# Shaping a minibinder for an archaeal DNA repair protein

An arginine extends from a helix on the target, offering a positively charged tip and a long stem that other side chains can lie against. Nearby are a phenylalanine, several small residues, two more arginines and a short loop. The target is an archaeal methylated-DNA--protein-cysteine methyltransferase, and the binder is a helical protein of 67 residues.

Target sequence: MTDTDIIFSPALDCYLELIYNSGLSSIRFIRCKDKMIHKRTFNTTVELEEYFRGERTEFSCEVDLSNLSDFVRRVLEETRKIKYGTVVTYSDLSRRIGSNAVRAVGGALGRNPVPIIIPCHRVVAKNGIGGYSCGVDMKIKLLELERKHLSNNL

Starting binder sequence: MSEEEEFKAVDKLDEELERRLEEIESEEELYRVFLELARKYGLDPNGEMTQFVYESFLEDLREMMRQ

All structures and changes in binding described here come from computation, not measurement.

That arginine is the target's R103, and the starting binder meets it with helices 1 and 3. Each mutant is compared with the template, meaning the best design so far.

## 1. D14->L

What happens when leucine replaces the aspartate at position 14, in binder helix 1?

Prediction: Binding is much weaker. In the template, D14 lies against the target's R103 and forms a salt bridge with it. Leucine is similar in size but cannot pair with a charge, which probably explains the loss. The mutant has no reliable bound arrangement, so its new contacts are unknown.

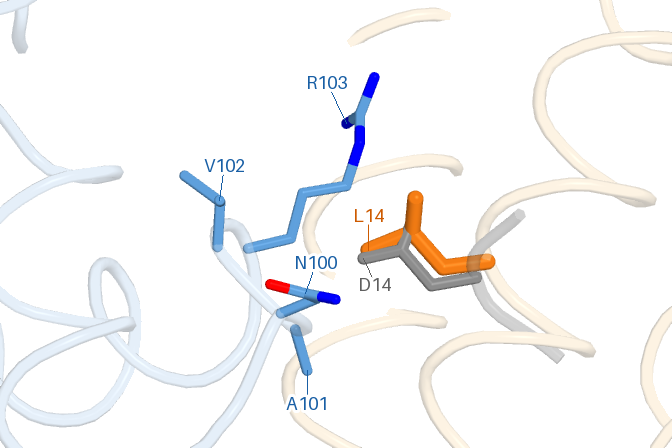
D14->L beside target N100, A101, V102 and R103, with the old side chain in gray, the new one in orange and target residues in blue. These views use one predicted model apiece and draw its polar contacts as dashes; the text follows the consensus of the predictions, so the two can differ.

## 2. F52->H

How does histidine compare with phenylalanine at position 52, in binder helix 3?

Prediction: Affinity decreases sharply. F52 rests in a patch formed by target F71, V72, A104, G107, A108 and R111. Histidine keeps a ring, but a smaller and more polar one that likely suits this mostly nonpolar surface poorly. The mutant cannot be placed on the target with confidence.

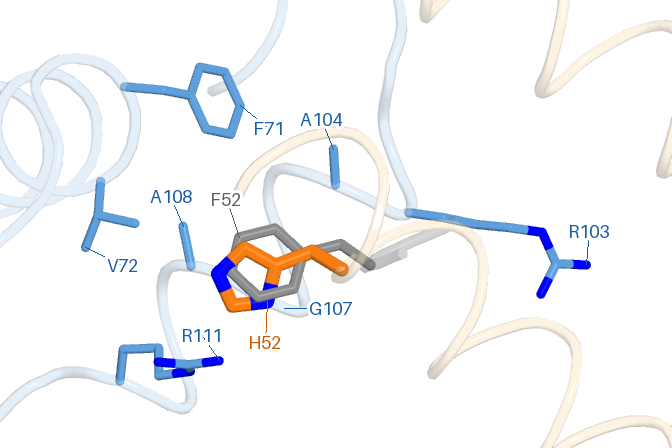
F52->H among target F71, V72, A104, G107, A108 and R111.

## 3. E48->S

What follows from shortening glutamate 48, in binder helix 3, to serine?

Prediction: There is a large predicted loss. E48 forms a hydrogen bond with target S69 and a salt bridge with target R111. Serine can still form hydrogen bonds, but it lacks the reach and charge that probably let glutamate serve both partners. No dependable model of the complex emerges.

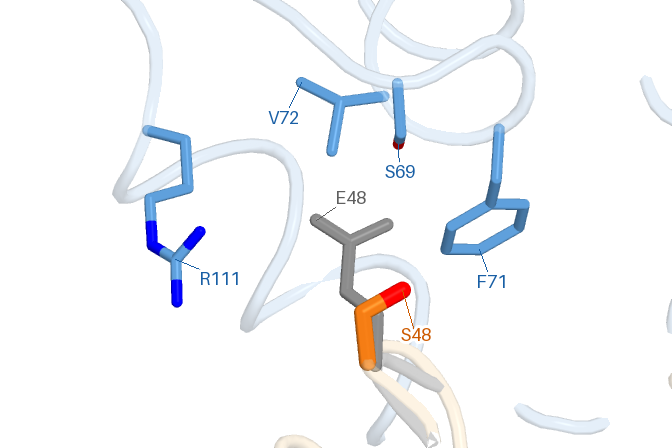
E48->S near target S69 and R111, with the mutant laid onto the template's pose.

## 4. S56->K

What does lysine do in place of serine 56, in binder helix 3?

Prediction: Predicted binding is weaker. S56 touches target R103 and hydrogen-bonds to it, including through a backbone link. K56 lies against R103 and target G106, but the hydrogen bonds are gone. Their loss, along with a positive charge placed next to an arginine, plausibly outweighs the added contact.

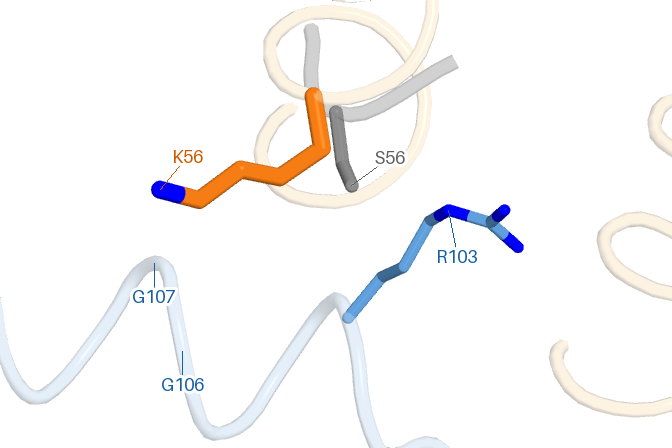
S56->K beside target R103, G106 and G107.

## 5. F52->K

How does the binder respond to lysine at position 52?

Prediction: The substitution is predicted to weaken binding greatly. The flat ring that covers the patch around target F71 and A104 gives way to a flexible, charged chain. Burying that charge would be costly, and target R111 may repel it. Where this mutant would sit is uncertain.

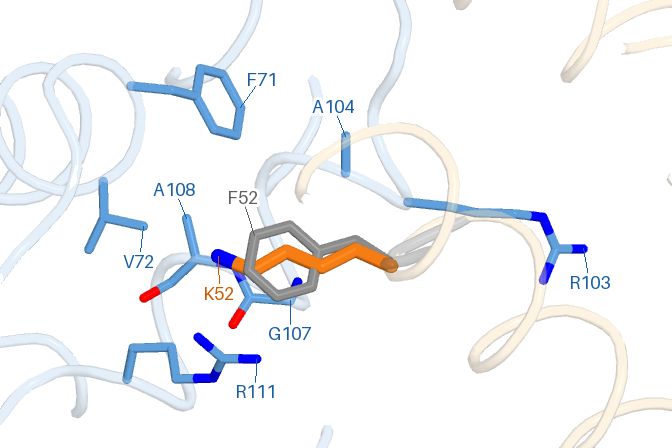
F52->K near target F71, V72, A104 and R111, with the mutant laid onto the template's pose.

## 6. E48->T

What is the effect of threonine at binder position 48?

Prediction: Affinity decreases. T48 still touches target S69, but makes neither the hydrogen bond to it nor the salt bridge to target R111. Binder D11 and D14 also lose their packing against target A101 and R103, respectively. As with serine, a short neutral side chain seems unable to do glutamate's job. The contacts do not establish why threonine costs less.

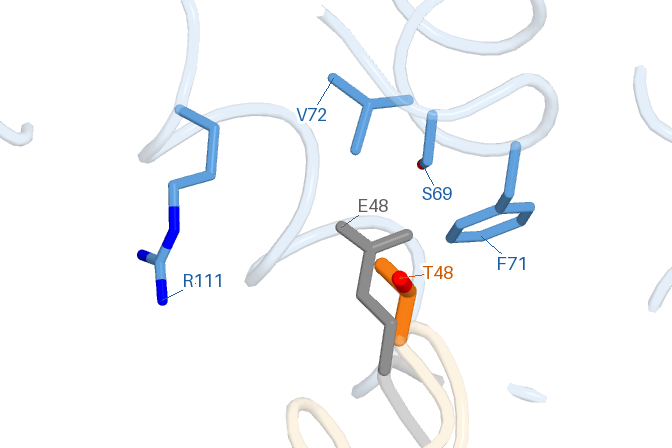
E48->T near target S69, F71, V72 and R111.

## 7. F52->N

What changes with asparagine at binder position 52?

Prediction: Predicted binding is far weaker. Asparagine is small and polar, so it would cover less of the surface between target F71 and A108, and its amide would find few partners there. The bound position is again unresolved, leaving this explanation an inference from the template.

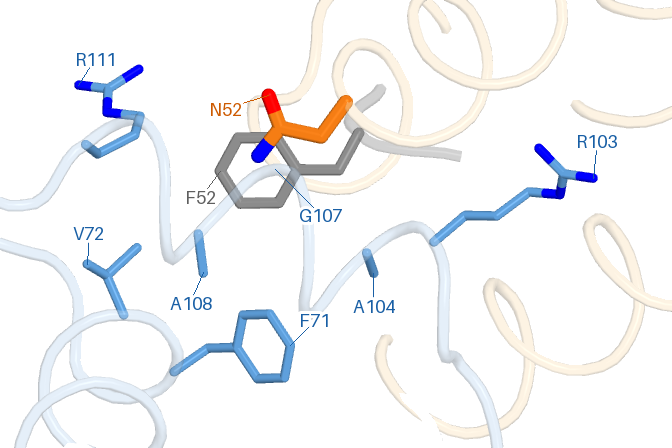
F52->N among target F71, V72, A104, G107, A108 and R111.

## 8. E3->W

What happens when tryptophan replaces glutamate 3, near the start of binder helix 1?

Prediction: Affinity is essentially unchanged. E3 forms a salt bridge with target R74, whereas W3 rests against the same arginine. Binder F7 also loses contact with target G98. The new packing may offset the lost charge pair, or this position may simply contribute little. The template keeps E3.

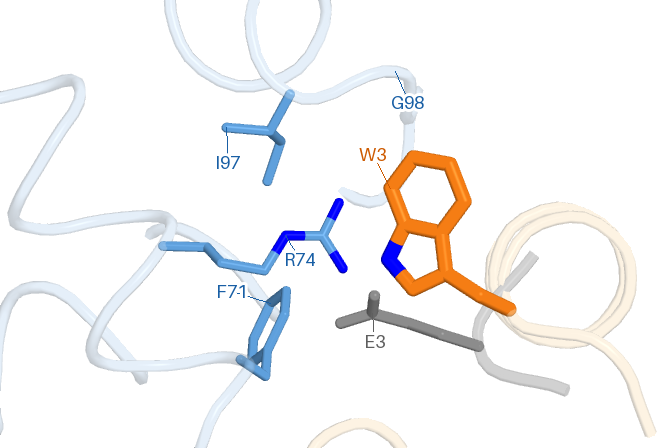
E3->W near target F71, R74, I97 and G98.

## 9. D11->S

How does serine compare with aspartate at position 11, in binder helix 1?

Prediction: Affinity increases. D11 hydrogen-bonds to target S99 and to the backbone of N100 and A101, and it lies against those last two residues. S11 only grazes target F71, A101 and A104, and the binder shifts.

In the new position, binder E3 touches target S69, hydrogen-bonds to its backbone and forms a salt bridge with target R111. Binder F7 leaves target G98 and S99, and binder E48 loses its hydrogen bond to S69. The smaller, neutral serine may let the helix settle more comfortably, though the contacts alone do not explain the gain. This mutant becomes the template.

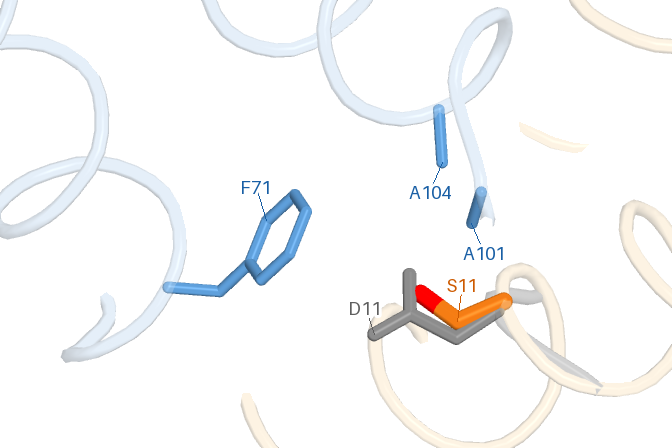
D11->S near target F71, A101 and A104, with the old binder laid onto the new pose.

## 10. D14->Y

In this template, what does tyrosine do at binder position 14?

Prediction: The result is a large predicted loss. D14 now touches target A101 and R103, keeps its salt bridge to R103, and hydrogen-bonds to the backbone of target V102, R103 and A104. A compact carboxylate suits the backbone NH groups at the start of a helix. Tyrosine, like leucine, lacks that group, and its bulk may add crowding. No trustworthy bound position is found.

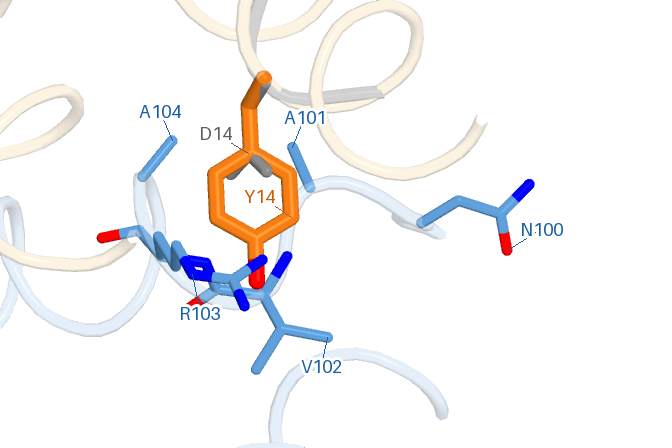
D14->Y beside target A101, V102, R103 and A104, with the mutant laid onto the template's pose.

## 11. D44->S

What follows when serine replaces aspartate 44, in a binder loop?

Prediction: Binding stays about the same. Neither side chain makes lasting contact with the target, so removing this charge apparently matters little to the interface. The template keeps D44.

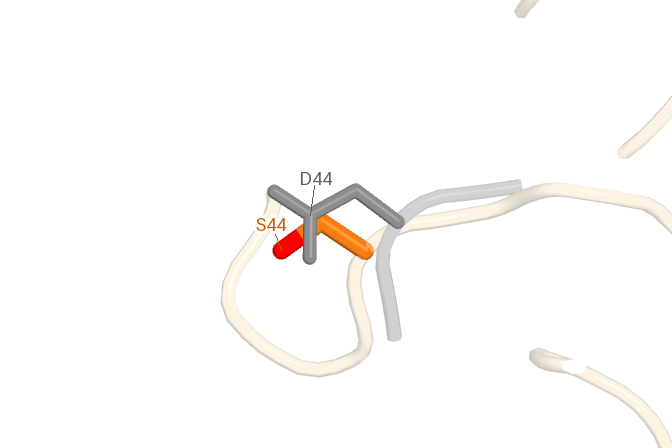
D44->S, with no target residue close enough to be drawn.

## 12. F7->D

What is the effect of exchanging phenylalanine 7, in binder helix 1, for aspartate?

Prediction: The substitution is predicted to strengthen binding. In the template, F7 lies against target F71, V72 and A108. With D7 the binder shifts again, and the aspartate touches target S99 and hydrogen-bonds to both S99 and the backbone of N100.

Binder V10 now meets target A101, while binder S11 touches N100 and hydrogen-bonds to its backbone. Binder E3 gives up its links to target S69 and R111. Aspartate appears to secure helix 1 to the target loop, much as D11 did at the start from one turn further along. This mutant becomes the template, carrying D11->S + F7->D.

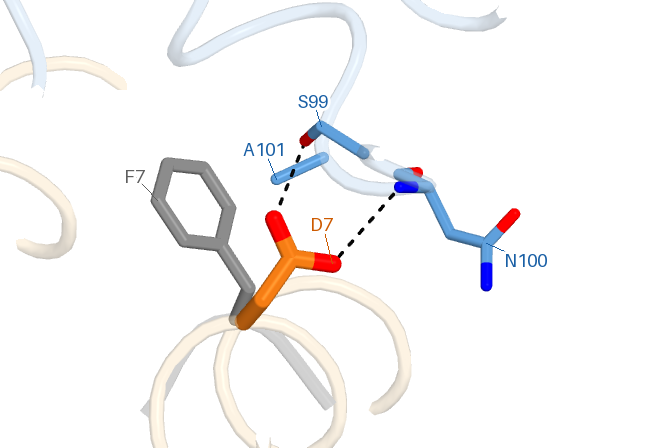
F7->D beside target S99, N100 and A101, with the old binder laid onto the new pose.

## 13. E3->L

How does the binder fare with leucine at position 3?

Prediction: Affinity shows no clear change. E3 now only brushes target D70 and R74, and L3 makes similarly faint contact with R74. Together with the tryptophan result, this suggests a tolerant position at the edge of the interface. E3 stays.

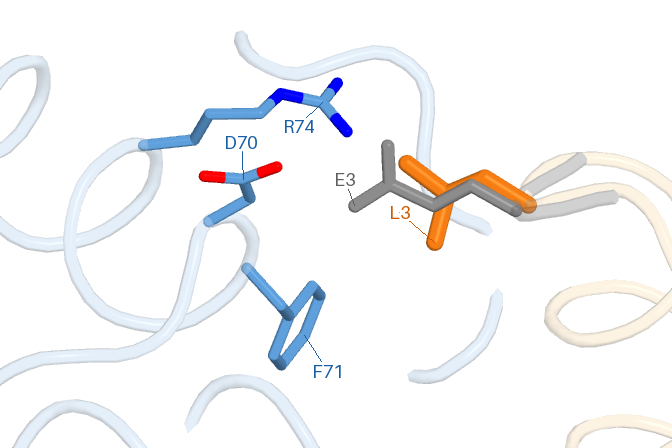
E3->L near target D70, F71 and R74.

## 14. D7->P

What happens with proline at binder position 7?

Prediction: Predicted affinity decreases. The hydrogen bonds from D7 to target S99 and N100 disappear, and P7 has no persistent contact with the target. Binder S11 gains a hydrogen bond to the backbone of target A101, while binder V53 loses contact with target R103. Proline's side chain cannot form hydrogen bonds and may also distort helix 1, either of which could explain the loss. D7 stays.

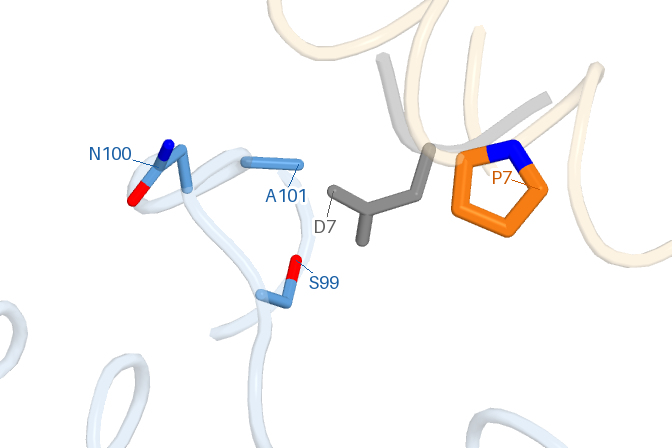
D7->P beside target S99, N100 and A101.

## 15. M49->E

What does glutamate do in place of methionine 49, in binder helix 3?

Prediction: Binding is weaker. M49 touches target F71 and A104, whereas E49 keeps only F71. Binder D14 gains hydrogen bonds to the backbone of target V102 and R103, but binder D7 loses its hold on target S99 and N100. A charge probably suits this nonpolar spot poorly, and its effect seems to reach helix 1. M49 stays.

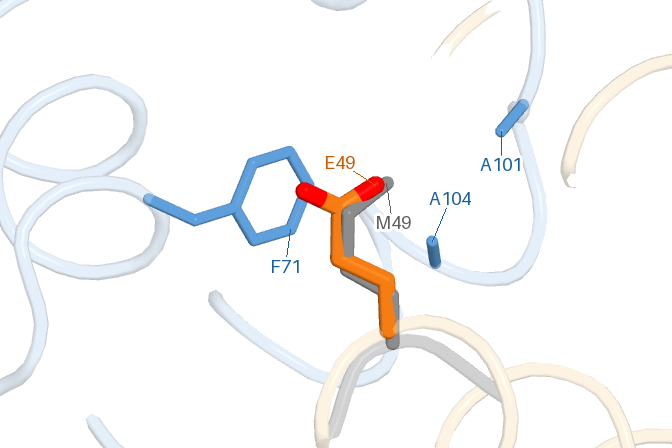
M49->E near target F71, A101 and A104.

## 16. F52->V

How does valine compare with phenylalanine at binder position 52?

Prediction: Affinity falls steeply. V52 still touches target A104, G107 and R111, but no longer reaches F71, V72 or A108. Binder V53 also loses contact with target R103. A new salt bridge from binder E55 to R111 does not compensate, nor does new packing of binder D7 and E48 against target N100 and S69, respectively. Being nonpolar is apparently not enough here, and the side chain must also fill the space.

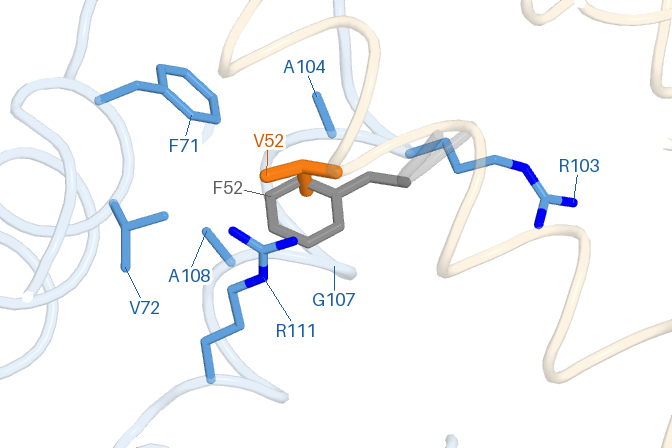
F52->V among target F71, V72, A104, G107, A108 and R111.

## The final design

The best design is mutant 12, with D11->S + F7->D. Its predicted binding is much stronger than that of the starting binder, and its interface is modelled with confidence.

Final binder sequence: MSEEEEDKAVSKLDEELERRLEEIESEEELYRVFLELARKYGLDPNGEMTQFVYESFLEDLREMMRQ

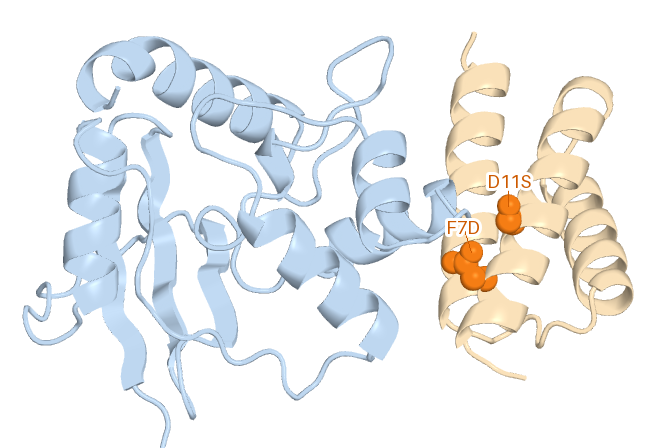
The final complex, with the target in pale blue, the binder in pale orange and the side chains changed by D11->S + F7->D as orange spheres.

## What this target wants

The predictions favor a large nonpolar ring at binder position 52, covering the patch from target F71 and V72 across to A108. Histidine, lysine, asparagine and valine all bring large predicted losses there. Beside it, methionine is preferred to glutamate at position 49.

Around that patch, they favor acidic side chains facing the target's arginines: aspartate at binder position 14 for R103, and glutamate at 48 for R111 and S69. At position 56, a small hydrogen-bonding serine suits R103 better than lysine does. Binder E18, V53, F57 and D60 also contact R103, but their individual contributions are untested.

At the target loop from S99 to A101, the favored combination is aspartate at binder position 7 with serine at 11, although D7 is tested only with S11 present. Positions 3 and 44 tolerate the substitutions tried. The changes to avoid, by these predictions, are shrinking or adding polarity to residue 52, removing the acids at 14 and 48, and introducing lysine at 56, glutamate at 49 or proline at 7.